# Designing a minibinder against a Streptomyces acyl carrier protein

The target is an acyl carrier protein, or possibly one domain of it, from an unclassified Streptomyces.

Target sequence: MTDLDRSTLLDQLLRYVREELATGVPSDLITADSQLLELGVLDSVRTARLLAHIRTTYGVRVPPVHMTGEHFRTPATITDLILRLGSQTASL

Starting binder, 91 residues: SELKEAIEDALEFLEFQINKFIKFLENPSKSKISKEYIKIFKEHVRNRIKIIKKLFKEKDYDKAAKELEELAEEWLERVMEFLEEEEEEEQ

The predicted pose of the binder on its target:
């Protein structure tokens, strides 16, 4: 089955966002439902960094047709995207 | 219809992301990239988006999706090249 656990992945993603992307923002203001695009946490460079992080850490390449504002709106929606894409591919 | 909506949403997101990247490159406090490179890159992107929109208007969704994929890969490659150059200059 899949090696990814949703709660673990969400916690890891939240940590990455807090520590690498949203530096200077108090960590408790960034939650699973925080709107990363509207808050300005995800700009173009940070979104590309996040995509590279997802690929290198989880082995998941996000297809461009899934690179949408809806999928990248919050840490929760990004987590669900990673899980969906990871369950659809058996290998890296 | 699902492919049509996916292309619309993804093109909107990609267009937004690339325009933000260009604006980032145009800021001399954040990027040392030449104005001539940025001008060429902007024209290149503009032409690629025109092709995608033309294919979409013609309802050639398979080709539109393929062109969208190629532009997205180019955007990611350009950002990663910028990050690699930044690391080299910090040495």
């Amino acid at each position: 089955m899949t090696d990814l656990d949703r709660s673990t992945l969400l916690d890891q993603l939240l940590r990455y966002v807090r520590e690498e992307l949203a530096t200077g923002v108090p960590s408790d203001l960034i939650t699973a439902d925080s709107q990363l695009l509207e808050l300005g946490v995800l700009d173009s460079v940070r979104t590309a960094r996040l995509l590279a992080h997802i690929r290198t850490t989880y082995g998941v390449r996000v297809p461009p047709v899934h690179m949408t504002g809806e999928h990248f709106r919050t840490p929760a929606t990004i987590t669900d995207l990673i899980l969906r894409l990871g369950s659809q591919t058996a290998s890296l | 219809s699902e492919l049509k909506e996916a292309i619309e949403d993804a093109l909107e997101f990609l267009e937004f992301q690339i325009n933000k990247f260009i604006k980032f490159l145009e800021n001399p406090s954040k990027s040392k990239i030449s104005k001539e490179y940025i001008k060429i890159f902007k024209e290149h992107v503009r032409n690629r988006i025109k092709i995608i929109k033309k294919l979409f208007k013609e309802k050639d969704y398979d080709k539109a999706a393929k062109e969208l994929e190629e532009l997205a890969e180019e955007w990611l490659e350009r950002v990663m090249e910028f990050l690699e150059e930044e690391e080299e200059e910090e040495q």

The target's site combines helical residues (L37, S44, V45, T47, A48, R49, L51, A52, P64, V65, F72) with loop residues (D43, R61, M67, T68, G69). The binder faces it with helices 1 and 3. All structures and outcomes here come from computation, and none from experiment. Every round mutates the current lead, initially the starting binder, and is judged against it.

## Round 1: A6S

What does a hydroxyl add at position 6 of binder helix 1?

Result: A6S is predicted to bind better. Alanine only grazes target V65, while serine grazes target T68 as well. A small polar group may suit this rim, though such light contacts hardly explain the gain. A6S is carried forward.

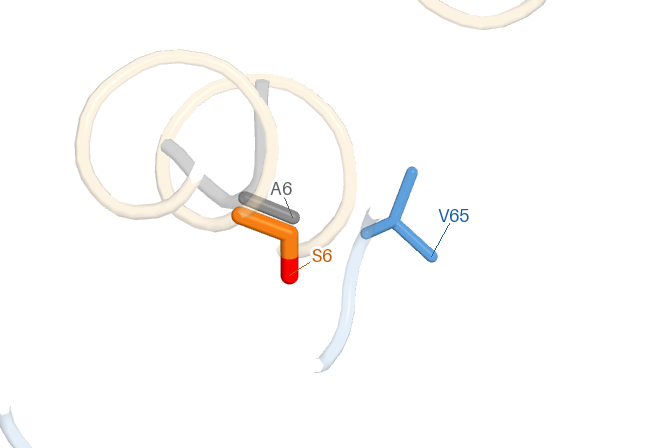
A6S beside target V65, with the old side chain gray, the new one orange and target residues blue. Here and below, any dashes link polar atoms that lie close in one sampled model; the text counts only contacts that most of the models share.

## Round 2: E69K

What follows from reversing a charge on helix 3?

Result: With E69K, predicted affinity decreases. Both side chains lie against target P64, but only glutamate forms a salt bridge with target R61. Lysine probably adds repulsion to that loss. The lead keeps E69.

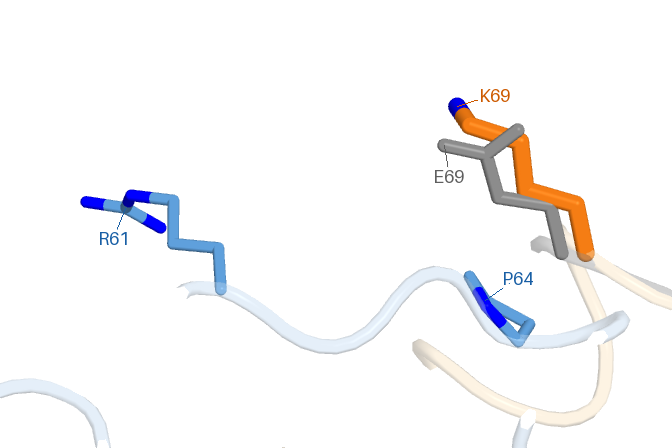
E69K with target R61 and P64.

## Round 3: F13D

Can aspartate stand in for phenylalanine on helix 1?

Result: F13D is predicted to bind far worse. The original ring nestles among target L37, T47, M67, T68, G69 and F72, whereas the mutant has no reliable modelled placement. Burying a short, charged group in these largely nonpolar surroundings is likely costly. F13 stays.

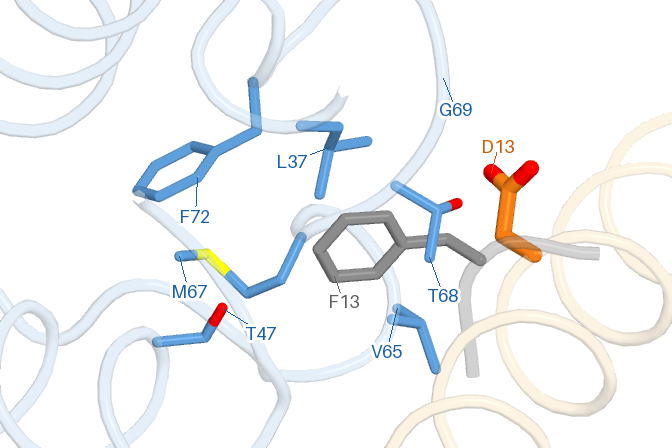
F13D with target L37, T47, V65, M67, T68, G69 and F72.

## Round 4: F21K

How does lysine fare further along helix 1?

Result: Predicted affinity falls sharply with F21K. Phenylalanine rests on target V45, and with lysine the complex cannot be modelled with confidence. Valine offers a charge no partner, so this spot seems to favor nonpolar cover. The mutation is dropped.

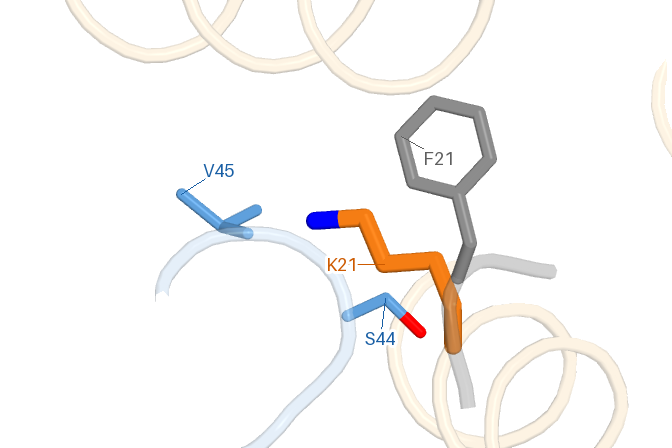
F21K near target S44 and V45.

## Round 5: L68F

What happens when a leucine on helix 3 becomes aromatic?

Result: L68F is predicted to bind worse. Leucine touches target V65; phenylalanine reaches target P64 too, and binder S6 gains a hydrogen bond to the V65 backbone. These added contacts leave the decline unexplained. The lead retains L68.

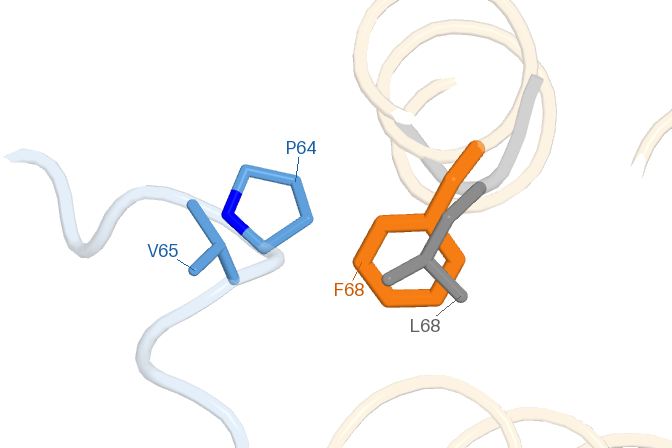
L68F with target P64 and V65.

## Round 6: Q17L

What comes of trading an amide for a hydrocarbon on helix 1?

Result: Q17L brings a large increase in predicted affinity. Glutamine's side chain hydrogen-bonds to the backbone of target S44. Leucine gives that up, but keeps the bond from its own backbone to S44 and the packing against target T47. Burying leucine plausibly costs less than stripping water from an amide. Q17L joins A6S in the current lead.

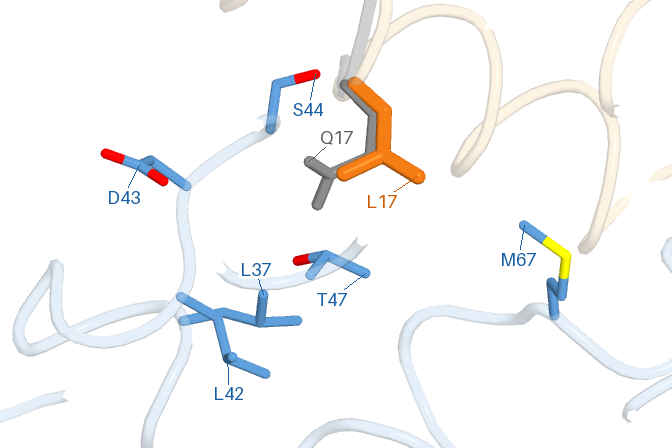
Q17L among target L37, L42, D43, S44, T47 and M67.

## Round 7: A10V

How does a branched side chain do at position 10 of helix 1?

Result: Predicted affinity decreases with A10V. Valine contacts target V65 as alanine does, but binder L68 loses V65 and binder E69 loses its salt bridge to target R61. The extra bulk may nudge helix 3 out of position. A10 stays.

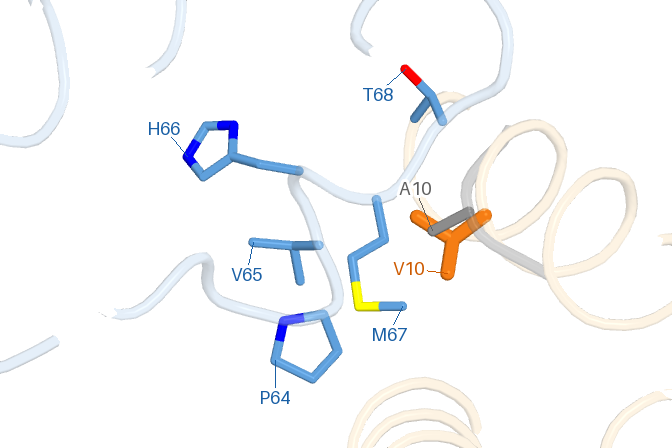
A10V with target P64, V65, H66, M67 and T68.

## Round 8: F16T/L17V

What do neighboring beta-branched residues do in helix 1?

Result: F16T/L17V is predicted to bind far worse. Position 16 loses its faint touch on target L37. Valine 17 keeps the backbone hydrogen bond to target S44, but packs against S44 instead of T47. Shorter reach and poorer helix-forming tendency could both matter, and neither mutation can be singled out. Both are discarded.

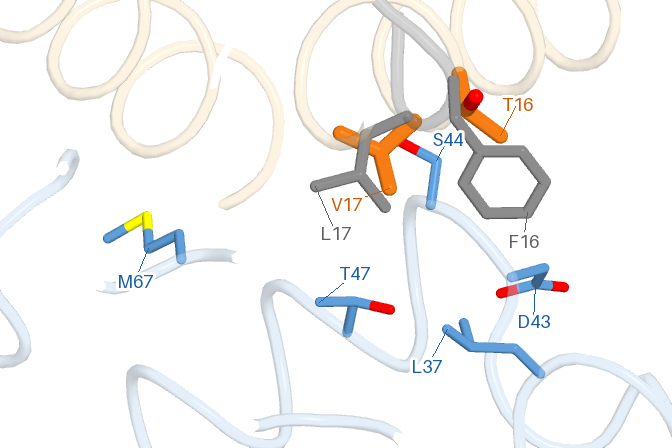
F16T/L17V with target L37, D43, S44, T47 and M67.

## Round 9: E26R

What does a charge reversal do at position 26 of helix 1?

Result: E26R leaves predicted affinity essentially unchanged. Neither glutamate nor arginine makes lasting contact with the target, which probably explains the indifference. The current lead stands.

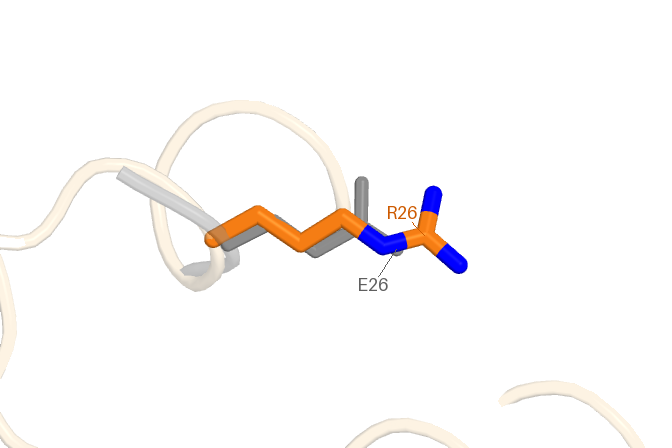
E26R, with no target residue close enough to be drawn.

## Round 10: F13L/W75N

Can smaller residues replace an aromatic on each contacting helix?

Result: Predicted affinity drops steeply with F13L/W75N, and no dependable complex emerges. In the lead, F13 fills the patch around target L37 and F72, while W75 hydrogen-bonds to target S44 and lies against S44, T47, A48, L51 and M67. The replacements presumably leave too much uncovered, though their separate effects are unknown. Neither is kept.

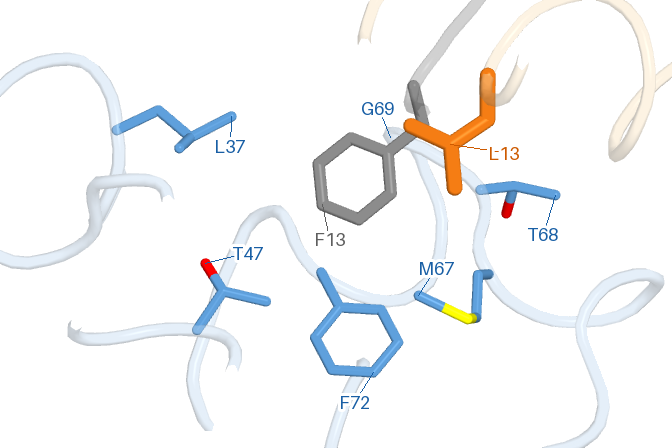
F13L with target L37, T47, M67, T68, G69 and F72.

## Round 11: D9K/I51K

What do lysines contribute on helices 1 and 2?

Result: D9K/I51K is predicted to bind about as well as the lead. Lysine 9 preserves aspartate's contact with target T68 and adds packing and a salt bridge with target E70. Position 51 has no steady target contact either way. An exposed bridge may be worth little, or the mutations may offset each other. The lead is unchanged.

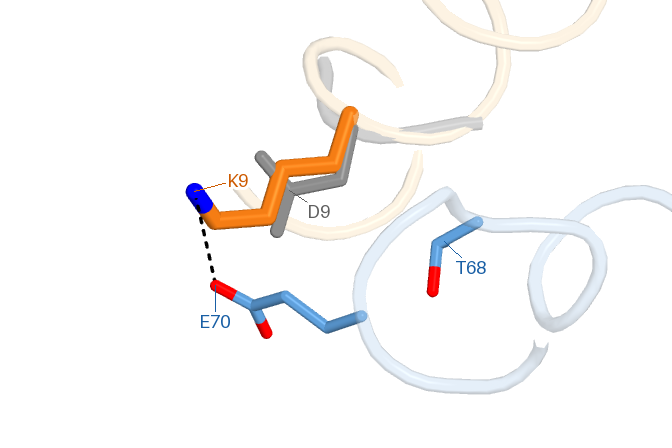
D9K with target T68 and E70.

## Round 12: A65M

What does a longer side chain do at position 65 of helix 3?

Result: Predicted affinity holds roughly level with A65M. Methionine settles against target V65, which alanine only brushes, but binder L68 loses its hold on that valine. One contact seems simply to replace another. The binder keeps A65.

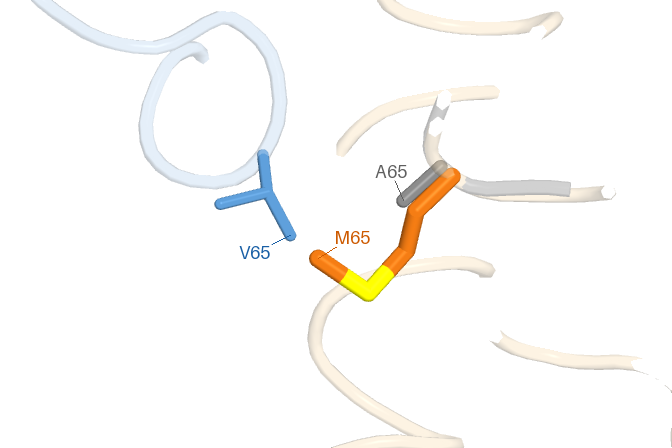
Binder mutation A65M beside target V65.

## Round 13: F13M/F21T

How do methionine and threonine compare with phenylalanines on helix 1?

Result: F13M/F21T is predicted to bind much worse. Methionine retains target L37, M67 and T68 but loses T47, G69 and F72. Threonine exchanges light contact with target S44 and V45 for hydrogen bonds to S44, while binder L17 and W75 lose theirs. Binder L68 also leaves target V65. The new bonds apparently cannot offset these losses, which belong to the pair together. Both phenylalanines remain.

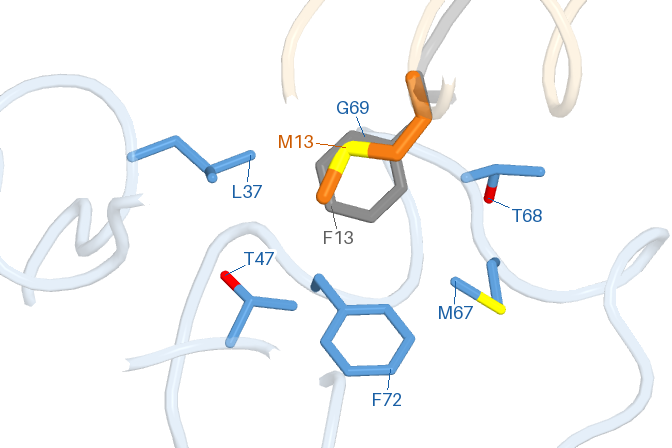
F13M with target L37, T47, M67, T68, G69 and F72.

## Round 14: A10G/A72I

What if one alanine shrinks while another grows?

Result: A10G/A72I causes a large decrease in predicted affinity. Binder A10 on helix 1 sits against target V65, and A72 on helix 3 against target P64; the mutant yields no trustworthy binding arrangement. Glycine may loosen its helix, isoleucine may crowd the proline, or both. The alanines stay.

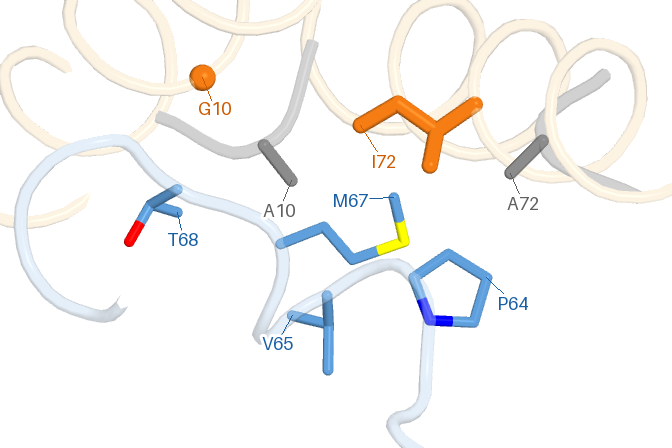
A10G/A72I with target P64, V65, M67 and T68.

## Round 15: E73D

Does the length of an acidic side chain on helix 3 matter?

Result: E73D makes little difference to predicted affinity. Aspartate forms the same salt bridge to target R61 as glutamate, perhaps because the flexible arginine accommodates either. The lead continues with E73.

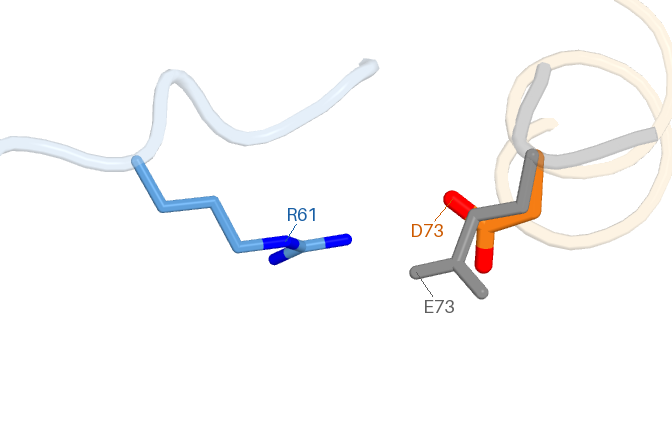
E73D with target R61.

## Round 16: F13N/W75Y

How does the binder fare with an amide at 13 and a phenol at 75?

Result: F13N/W75Y is predicted to bind far worse, and its placement on the target is uncertain. Asparagine is small and polar for the patch F13 covers around target L37 and F72. Tyrosine may not reproduce tryptophan's span from target S44 to L51, but it is not tested alone. The pair is set aside.

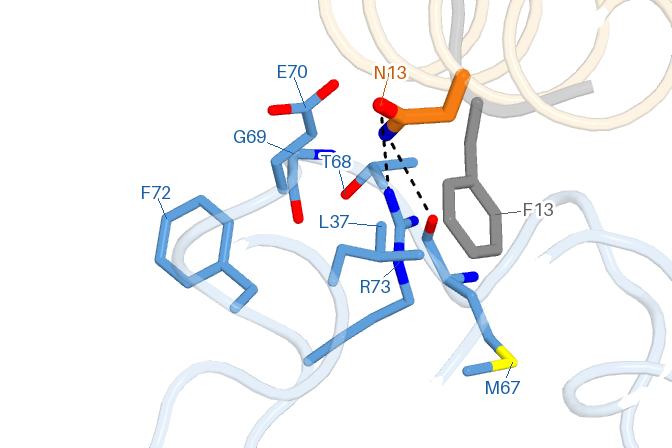
F13N with target L37, M67, T68, G69, E70, F72 and R73.

## Round 17: L14I/L76F

What comes of reshaping a leucine on each contacting helix?

Result: Predicted affinity increases with L14I/L76F. On helix 1, isoleucine meets target P64 and M67, where leucine has no steady contact. On helix 3, phenylalanine extends leucine's contact with target A48 to L51 and A52. Binder L68 loses target V65, and W75 stops packing against target S44 but keeps its hydrogen bond. Broader nonpolar coverage probably explains the gain, though the credit cannot be divided. Both mutations are carried forward.

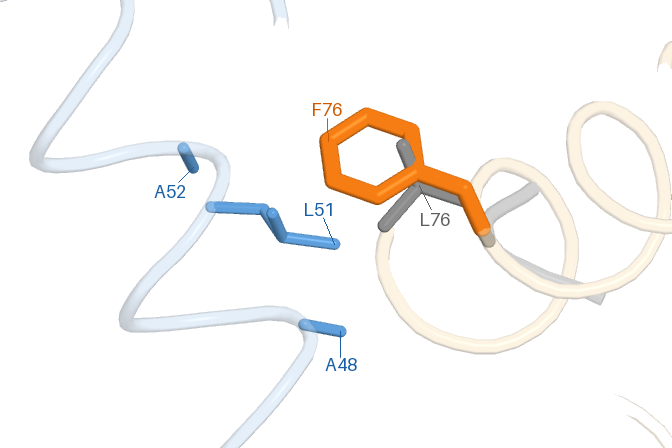
L76F with target A48, L51 and A52.

## Round 18: F16Y/L83P

What do a tyrosine in helix 1 and a proline in helix 3 do together?

Result: F16Y/L83P is predicted to bind worse. Tyrosine skims target L37, as phenylalanine does, and also L42. Proline loses leucine's packing on target V45 and R49, and binder F21 lets go of V45 too. Helix disruption by proline is a plausible cause, but it is not isolated. Neither mutation is adopted.

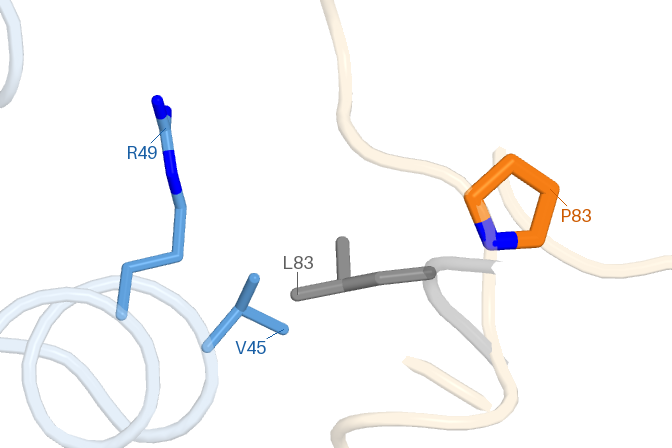
L83P with target V45 and R49.

## The final design

The best design carries A6S/L14I/Q17L/L76F. It is predicted to bind far better than the starting binder, with a confidently modelled interface.

Final sequence: SELKESIEDALEFIEFLINKFIKFLENPSKSKISKEYIKIFKEHVRNRIKIIKKLFKEKDYDKAAKELEELAEEWFERVMEFLEEEEEEEQ

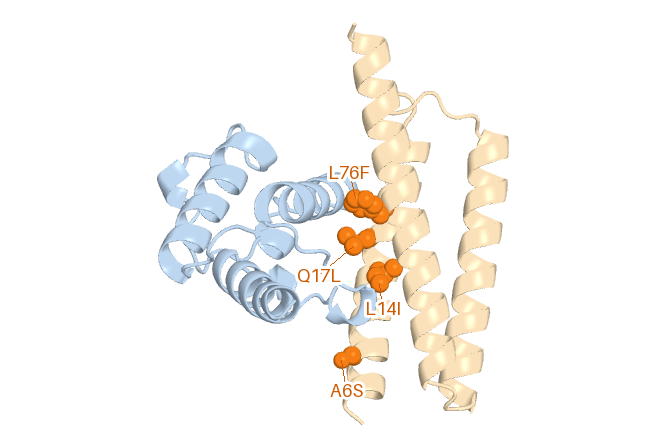
The final complex, with the target pale blue, the binder pale orange and side chains that differ from the start as orange spheres.

## What this target wants

The predictions favor a broad nonpolar face. On helix 1, binder F13 covers target L37, M67, T68, G69 and F72, and every variant replacing it fares far worse. Leucine is preferred to glutamine at 17, against target T47. On helix 3, W75 combines wide packing with a hydrogen bond to target S44, although it is only ever replaced alongside F13. Binder I14 and F76, favored as a pair, extend the coverage, while F21, F24, V79 and L83 surround target V45.

The models also favor alanine at binder positions 10 and 72, against target V65 and P64, with firmer evidence for 10. Serine suits position 6. Acidic residues at 69 and 73 pair with target R61, and either length serves at 73.

The predictions argue against aspartate at 13, lysine at 21 or 69, extra bulk at 10 or 68, and, less certainly, proline at 83. An added hydrogen bond or salt bridge does not by itself promise higher predicted affinity; well-fitted nonpolar side chains appear to matter more.